The target is holo-ACP synthase from an unclassified Chryseobacterium.

Target sequence: MVIGTDIIKISRIKTLIDRENGNALDFILTPHERAMKKSSHSIAGIFAAKEALLKAFGVGFSRGLGRLLEIEVKHDPYGKPFIITSGIVKEIQENKEIRNIELSISHDGDYCVAFVVCL

Starting binder sequence: MTVKEVKEFAIIKREIKGIKMRIFLKGNYLKVILEHKGKTYTLEGELKTEEEKDEFFDAFLDLIDEILANN

Folding the sequences together gives this model.
């Protein structure tokens, strides 16, 4: 069992959204996530979830940079978020024999927290 | 006296929206090279704290926006 957590300021995400058509968000969000997510709260949650996952996998900031598109946050029919991995992140998941990834996202004030448990 | 050139090894190579990205890591020192339409851009620094990492990432995204806005 491995765990990871991350906390993101929502105002930081608002700044990124407000820049020049949000082109840089395509380096954080997959095309599917970009099409579905417009609020700063939702984007902060996705970003925190991806950072929490990389921490759980033991992938530091420098090695995780540029891998955020290999992680996608989806929602089940009940609205519960879950993670799908691809590319190198999926290879890391397989090498660590991680069969389940559980994700929880919470917002309070200007902060968003994600907690990831890998089994 | 001859000093052998130390070659940098990119730990990550990616292409997103026509930007080729190469990421180099040595200890706490991170170097990111972006290439777009024949032009090269470099962002680098020594990142010891979470705040420094956050600031670097924000600067990286700013650079991406500038590159794409000029093309």
């Amino acid at each position: 069992m491995v765990i990871g957590t991350d906390i993101i300021k929502i105002s930081r995400i608002k700044t990124l959204i407000d820049r020049e058509n949000g082109n840089a968000l395509d380096f954080i969000l997959t095309p599917h996530e970009r099409a579905m997510k417009k609020s700063s709260h939702s984007i902060a949650g996705i970003f925190a979830a991806k950072e929490a996952l990389l921490k759980a996998f033991g992938v530091g900031f420098s090695r995780g940079l540029g891998r955020l598109l290999e992680i996608e946050v989806k929602h089940d029919p009940y609205g519960k978020p879950f993670i799908i991995t691809s590319g190198i992140v999926k290879e890391i998941q397989e090498n660590k024999e991680i069969r389940n990834i559980e994700l929880s996202i919470s917002h309070d004030g200007d902060y968003c927290v994600a907690f990831v448990v890998c089994l | 006296m001859t000093v052998k050139e130390v070659k940098e090894f990119a730990i990550i190579k990616r292409e997103i929206k026509g930007i080729k990205m190469r990421i180099f890591l040595k200890g706490n020192y991170l170097k990111v090279i972006l290439e777009h339409k024949g032009k090269t851009y470099t962002l680098e620094g020594e990142l010891k704290t979470e705040e420094e990492k956050d600031e670097f990432f924000d600067a990286f995204l700013d650079l991406i926006d500038e590159i794409l806005a000029n093309n």

All structures and binding outcomes here are computed predictions, not measurements.

The first candidate makes two changes, I12V in the binder's first strand and L25Q in its second, where Ile12 touches target Arg67 and Leu25 touches target Ser62. It is a better predicted binder and becomes the parent sequence for further changes. Val12 lies against target Arg63, and Gln25 hydrogen-bonds to Ser62. A polar partner may suit that serine, though either change could be responsible.

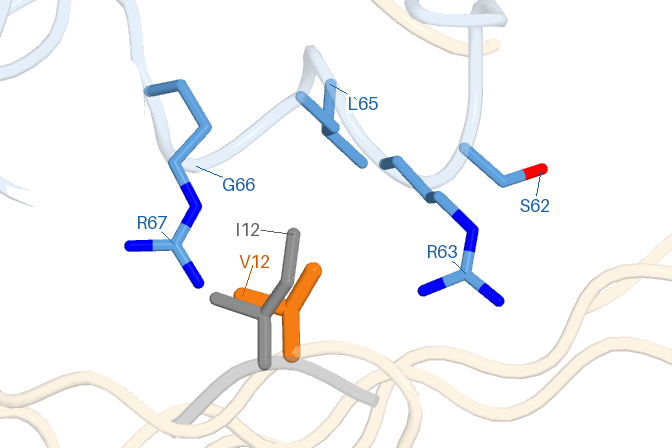
I12V, with the old side chain in gray, the new one in orange, and target residues including Arg63 and Arg67 in blue. These views use one predicted model apiece and draw its polar contacts as dashes; only those that persist from model to model count as bonds in the text.

D65S, in the second helix, replaces an aspartate that hydrogen-bonds to the backbone of target Asn23 and Ala24. It outperforms the parent sequence in silico and is kept. Ser65 hydrogen-bonds to Asn23 and touches target Arg19, while binder Ala69 reaches target Glu20. A small, neutral side chain may sit more easily near that glutamate.

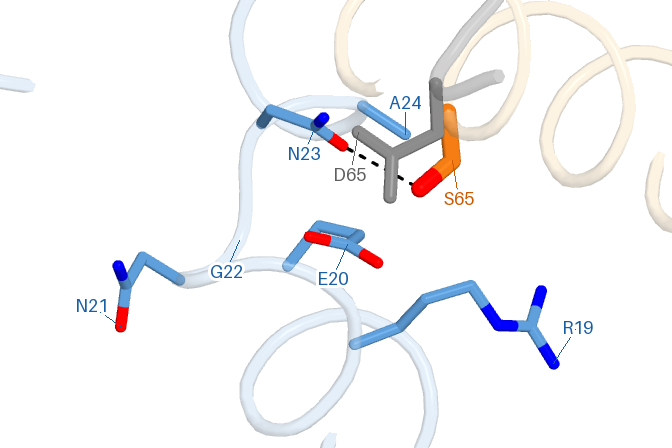
D65S with target Arg19, Glu20, Asn23 and Ala24.

K53I changes a second-helix lysine resting on target Phe61. Predicted binding is about the same, so Lys53 stays. Isoleucine meets the same ring, perhaps offering little beyond what the lysine's carbon chain supplies.

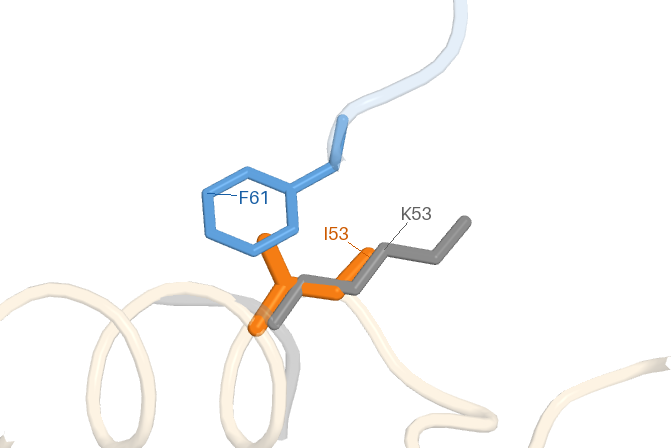
K53I beside target Phe61.

The next candidate combines I23V in the second strand, where isoleucine contacts target Leu65, with L68W in the second helix, where leucine contacts target Asn23. It is a better predicted binder, and both changes carry forward. Val23 still meets Leu65, Trp68 spreads over target Asn23, Ala24 and Asp26, and binder Met21 gains target Phe27 and Leu65. The broad indole plausibly helps, but this candidate does not separate the two changes.

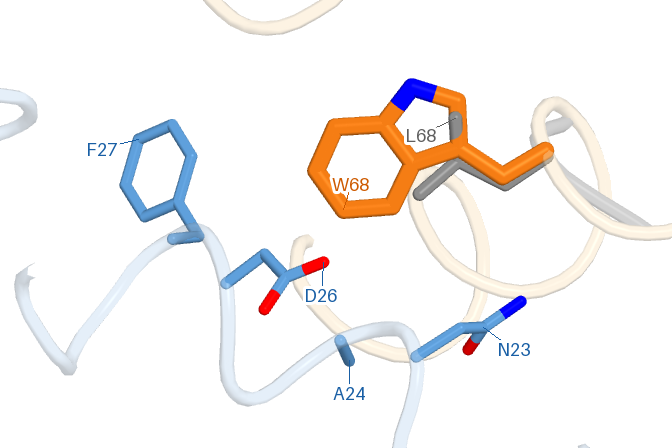
L68W with target Asn23, Ala24, Asp26 and Phe27.

L61Y and S65V both alter the second helix. Leu61 touches target Leu16 and Phe27, and Ser65 hydrogen-bonds to target Arg19 and Asn23. The pair greatly underperforms in silico and is dropped. Tyr61 trades Phe27 for target Ile28, and Val65 makes none of the serine's hydrogen bonds. Either the added bulk or the lost polar contacts could be the cause.

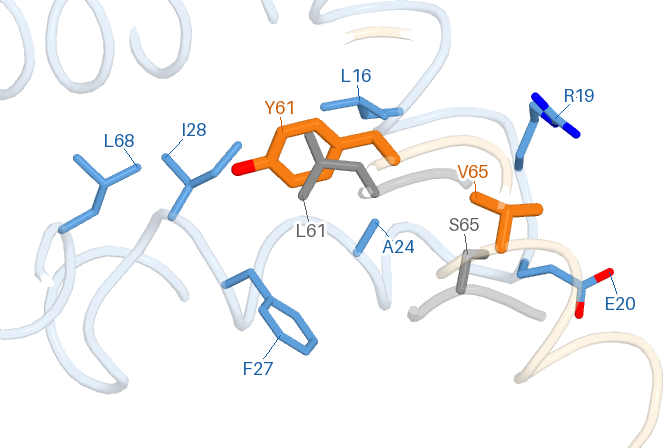
L61Y and S65V with target Leu16, Arg19, Glu20, Phe27 and Ile28.

F60M replaces a second-helix ring lying against target Phe27 and Leu65. This candidate outperforms the parent sequence in silico and takes its place. Met60 keeps both partners, binder Phe57 gains target Phe27 and Ile28, and binder Asp54 touches target Arg12. Flexible methionine may let its neighbors settle closer.

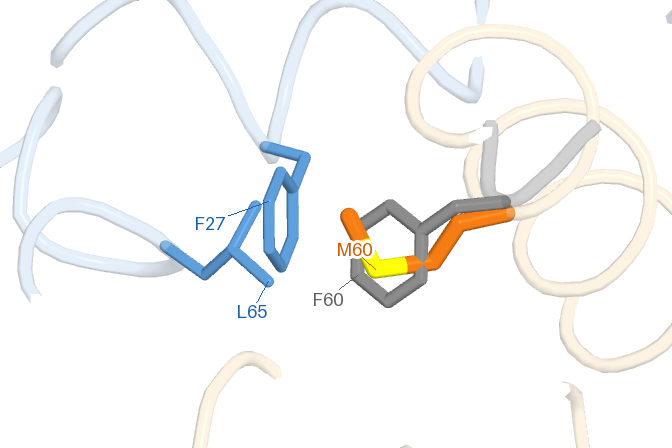
F60M with target Phe27 and Leu65.

W68E puts glutamate where the binder's tryptophan covers target Asn23 and Asp26. The result is a far poorer predicted binder, so Trp68 stays. Glu68 only grazes Asn23, and binder Met21, Phe57 and Met60 all lose target Phe27. The indole seems to support packing beyond its own site.

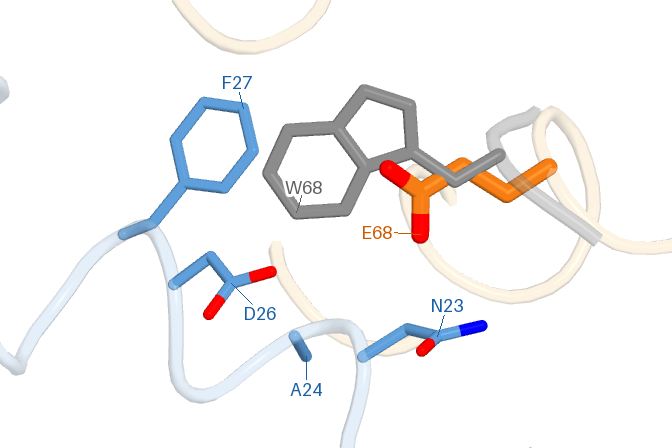
W68E near target Asn23, Asp26 and Phe27.

I16M changes a first-strand isoleucine touching target Phe27 and Leu69, and L61F changes the helix leucine touching target Leu16 and Phe27. Together they underperform by a wide margin in silico, and neither is kept. Met16 loses Leu69, Phe61 leaves Phe27 for target Ala24, Leu25 and Ile28, and binder Asp62 and Ser65 lose hydrogen bonds to target Arg19. The ring may displace the helix, although the strand change could also contribute.

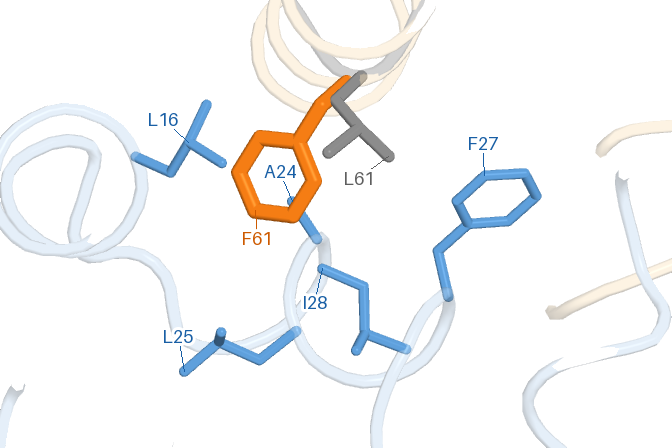
L61F among target Leu16, Ala24, Leu25, Phe27 and Ile28.

M21W and F57Q come together. Met21, in the second strand, touches target Phe27 and Leu65, while Phe57, in the second helix, nestles among target Phe27, Ile28, Phe47, Phe61, Leu65 and Leu68. This is a much poorer predicted binder and is set aside. Gln57 hydrogen-bonds to target Arg12 and Glu51 but retains only Phe47 and Phe61 of that cluster, and Trp21 exchanges target Leu65 for Gly66. The new hydrogen bonds apparently cannot replace the lost hydrophobic contact.

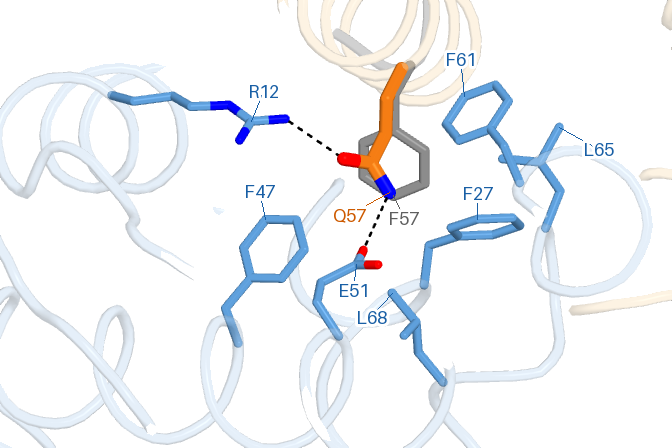
F57Q with target Arg12, Phe47, Glu51 and Phe61.

F56Q and L61W change second-helix residues that contact target Phe61 and target Leu16 and Phe27, respectively. In silico the candidate severely underperforms, leaving the parent sequence unchanged. Its position on the target cannot be modelled reliably, so contacts offer no explanation.

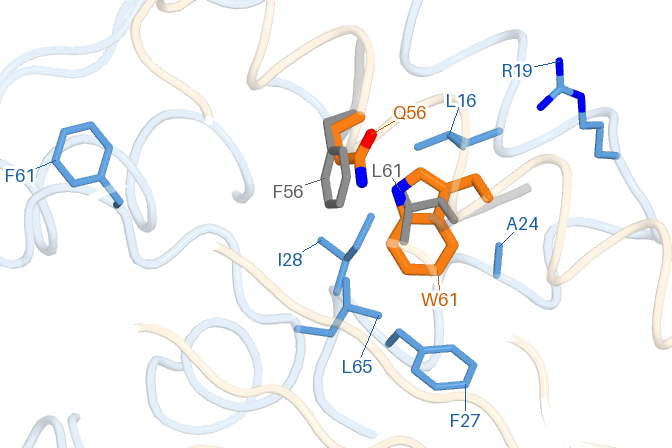
L61W and F56Q with target Leu16, Phe27 and Phe61.

V23F enlarges the strand residue facing target Leu65. It makes a far poorer predicted binder, and Val23 is retained. Phe23 still touches Leu65, but binder Met21 no longer does, suggesting that the ring crowds its neighbor.

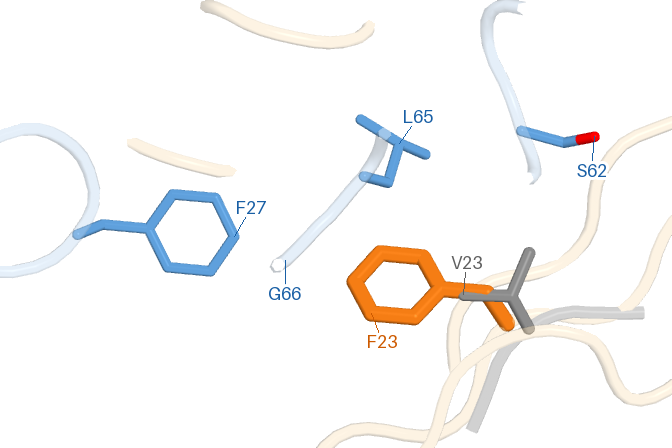
V23F with target Phe27, Ser62, Leu65 and Gly66.

W68N swaps the indole over target Asn23 and Asp26 for a small amide. This candidate heavily underperforms in silico and is discarded. Asn68 hardly reaches Asn23, and binder Met21, Phe57 and Met60 again lose target Phe27. Because neutral asparagine behaves like glutamate, the missing ring is a likelier cause than charge.

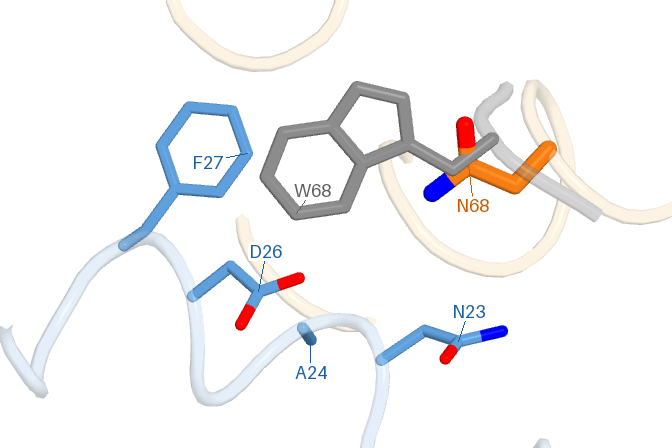
W68N near target Asn23, Asp26 and Phe27.

K17N replaces a loop lysine salt-bridged to target Asp26, and S65F replaces the serine bonded to target Arg19 and Asn23. A much poorer predicted binder results, and neither change carries forward. Asn17 hydrogen-bonds to Asp26 without the charge pairing, Phe65 touches only target Glu20, and binder Asp62 comes close to that same glutamate. Lost polar contacts and new repulsion may both matter.

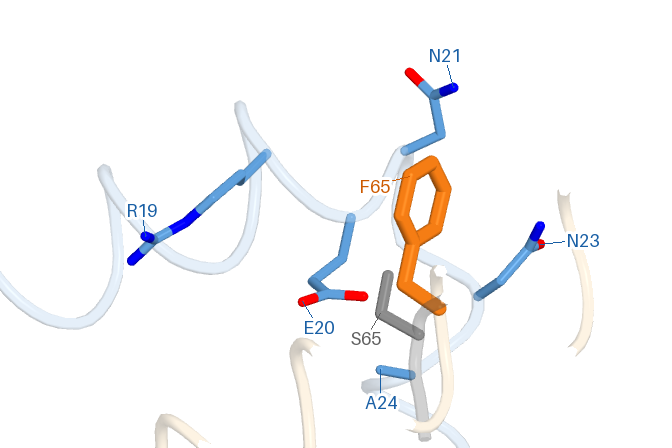
S65F with target Arg19, Glu20 and Asn23.

F57H changes the binder ring seated in the hydrophobic cluster around target Phe47. It underperforms in silico, so Phe57 stays. His57 keeps target Phe47, Phe61 and Leu65 but loses Phe27, Ile28 and Leu68. A smaller, more polar ring probably fills this site less well.

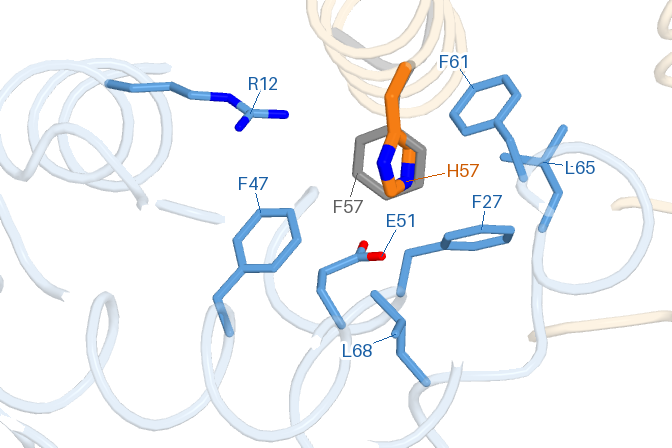
F57H among target Phe27, Phe47, Phe61, Leu65 and Leu68.

D54E lengthens a second-helix acid touching target Arg12. It performs on a par with the parent sequence in silico and is not adopted. Glu54 forms a salt bridge with Arg12, which may add little because binder Asp58 already pairs with that arginine.

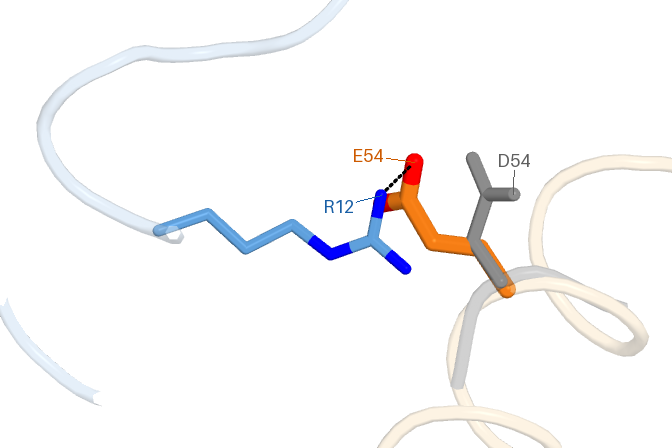
D54E beside target Arg12.

F56L and I64K alter the second helix, where Phe56 meets target Phe61 and Ile64 meets target Phe27. The candidate is a far poorer predicted binder and is dropped. Both new residues keep those partners, yet binder Met21 and Phe57 lose Phe27, and Phe57 also loses target Ile28. The smaller leucine or the charged lysine may unsettle the hydrophobic packing.

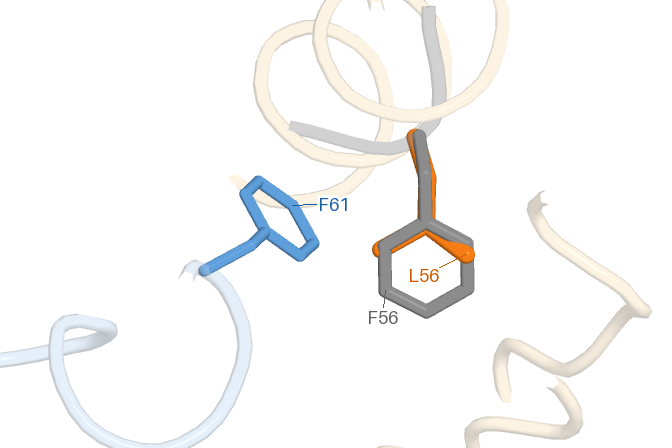
F56L beside target Phe61.

E66S shortens a second-helix glutamate that only brushes target Arg19. Predicted binding is essentially unchanged, and Glu66 remains. Ser66 has no consistent target contact, as might be expected of a peripheral position.

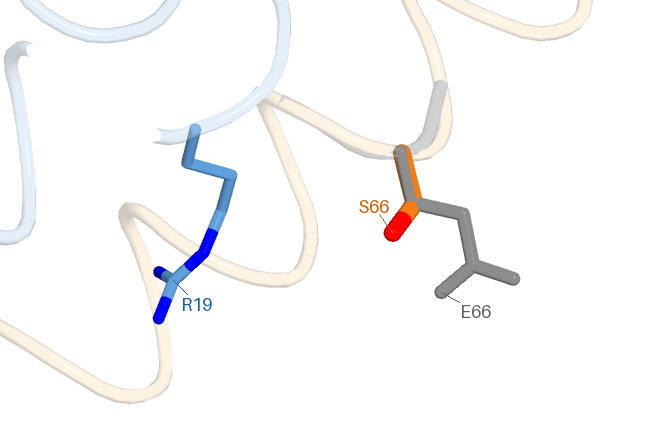
E66S near target Arg19.

Q25A removes the strand amide bonded to target Ser62, while L61Y replaces the leucine against target Leu16 and Phe27. The combination sharply underperforms in silico and is not kept. Ala25 scarcely reaches Ser62, Tyr61 leaves Leu16 for target Ala24 and Ile28, and binder Phe57 and Met60 lose Phe27. The missing hydrogen bond, an oversized ring, or both may be responsible.

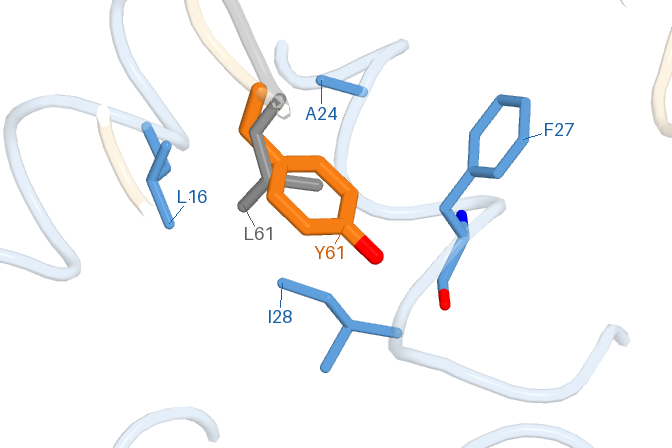
L61Y with target Leu16, Ala24, Phe27 and Ile28.

S65W and E66N change adjacent helix residues, the serine bonded to target Arg19 and Asn23 and the glutamate just within reach of Arg19. This is a much poorer predicted binder, so the parent sequence stands. Trp65 instead hydrogen-bonds to the backbone of target Glu20, binder Asp62 approaches that like charge, and binder Trp68 loses target Asp26. Asn66 has no lasting contact. Since position 66 tolerates serine, bulk at position 65 is the likelier cause.

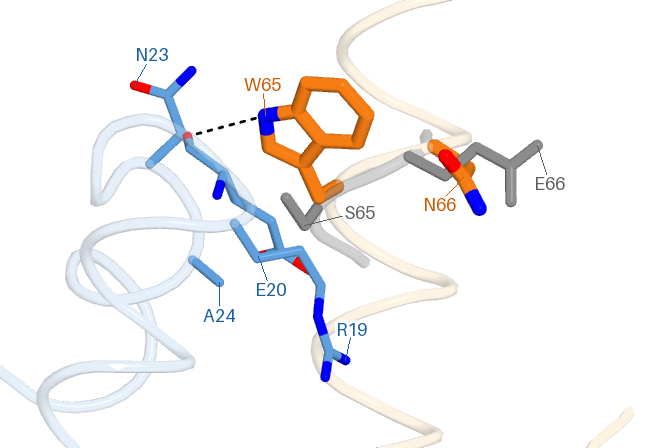
S65W and E66N with target Arg19, Glu20, Asn23 and Ala24.

The best design overall carries I12V, I23V, L25Q, F60M, D65S and L68W. It is a far better predicted binder than the starting sequence, and its interface is modelled with confidence.

Final binder sequence: MTVKEVKEFAIVKREIKGIKMRVFQKGNYLKVILEHKGKTYTLEGELKTEEEKDEFFDAMLDLISEIWANN

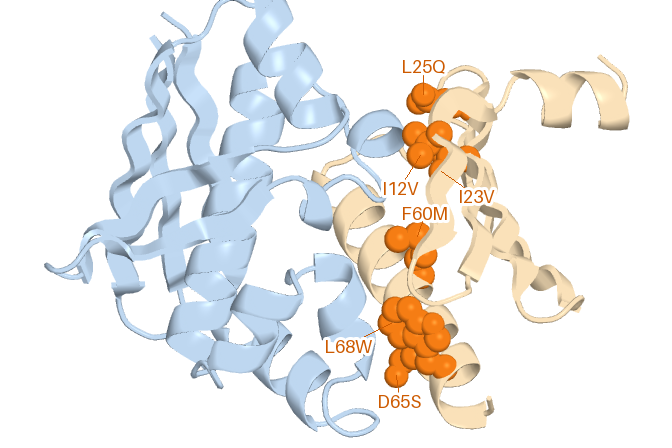
The whole final complex, with the target in pale blue, the binder in pale orange, and side chains that differ from the start as orange spheres.

The predictions favor a binder with a closely fitted hydrophobic face over target Phe27, Phe61 and Leu65. On the binder, Phe57 sits at its center, supported by flexible Met60 and by Ile16, Met21, Val23, Phe56, Leu61 and Ile64. Near the end of the second helix, they favor the large ring of Trp68 over target Asn23 and Asp26.

Around that face, the favored design has small, polar Ser65 bonding to target Arg19 and Asn23, and Gln25 bonding to target Ser62. Binder Arg14, Lys17, Asp58 and Asp62 form salt bridges with target Glu70, Asp26, Arg12 and Arg19, respectively, though none is tested alone. The single changes at binder positions 53, 54 and 66 make little predicted difference.

On the binder, the predictions disfavor a polar residue at 57, a smaller polar residue at 68 and a bulky ring at 23. Aromatic residues at 61 and hydrophobic residues at 65 also look best avoided, although each appears only alongside another change.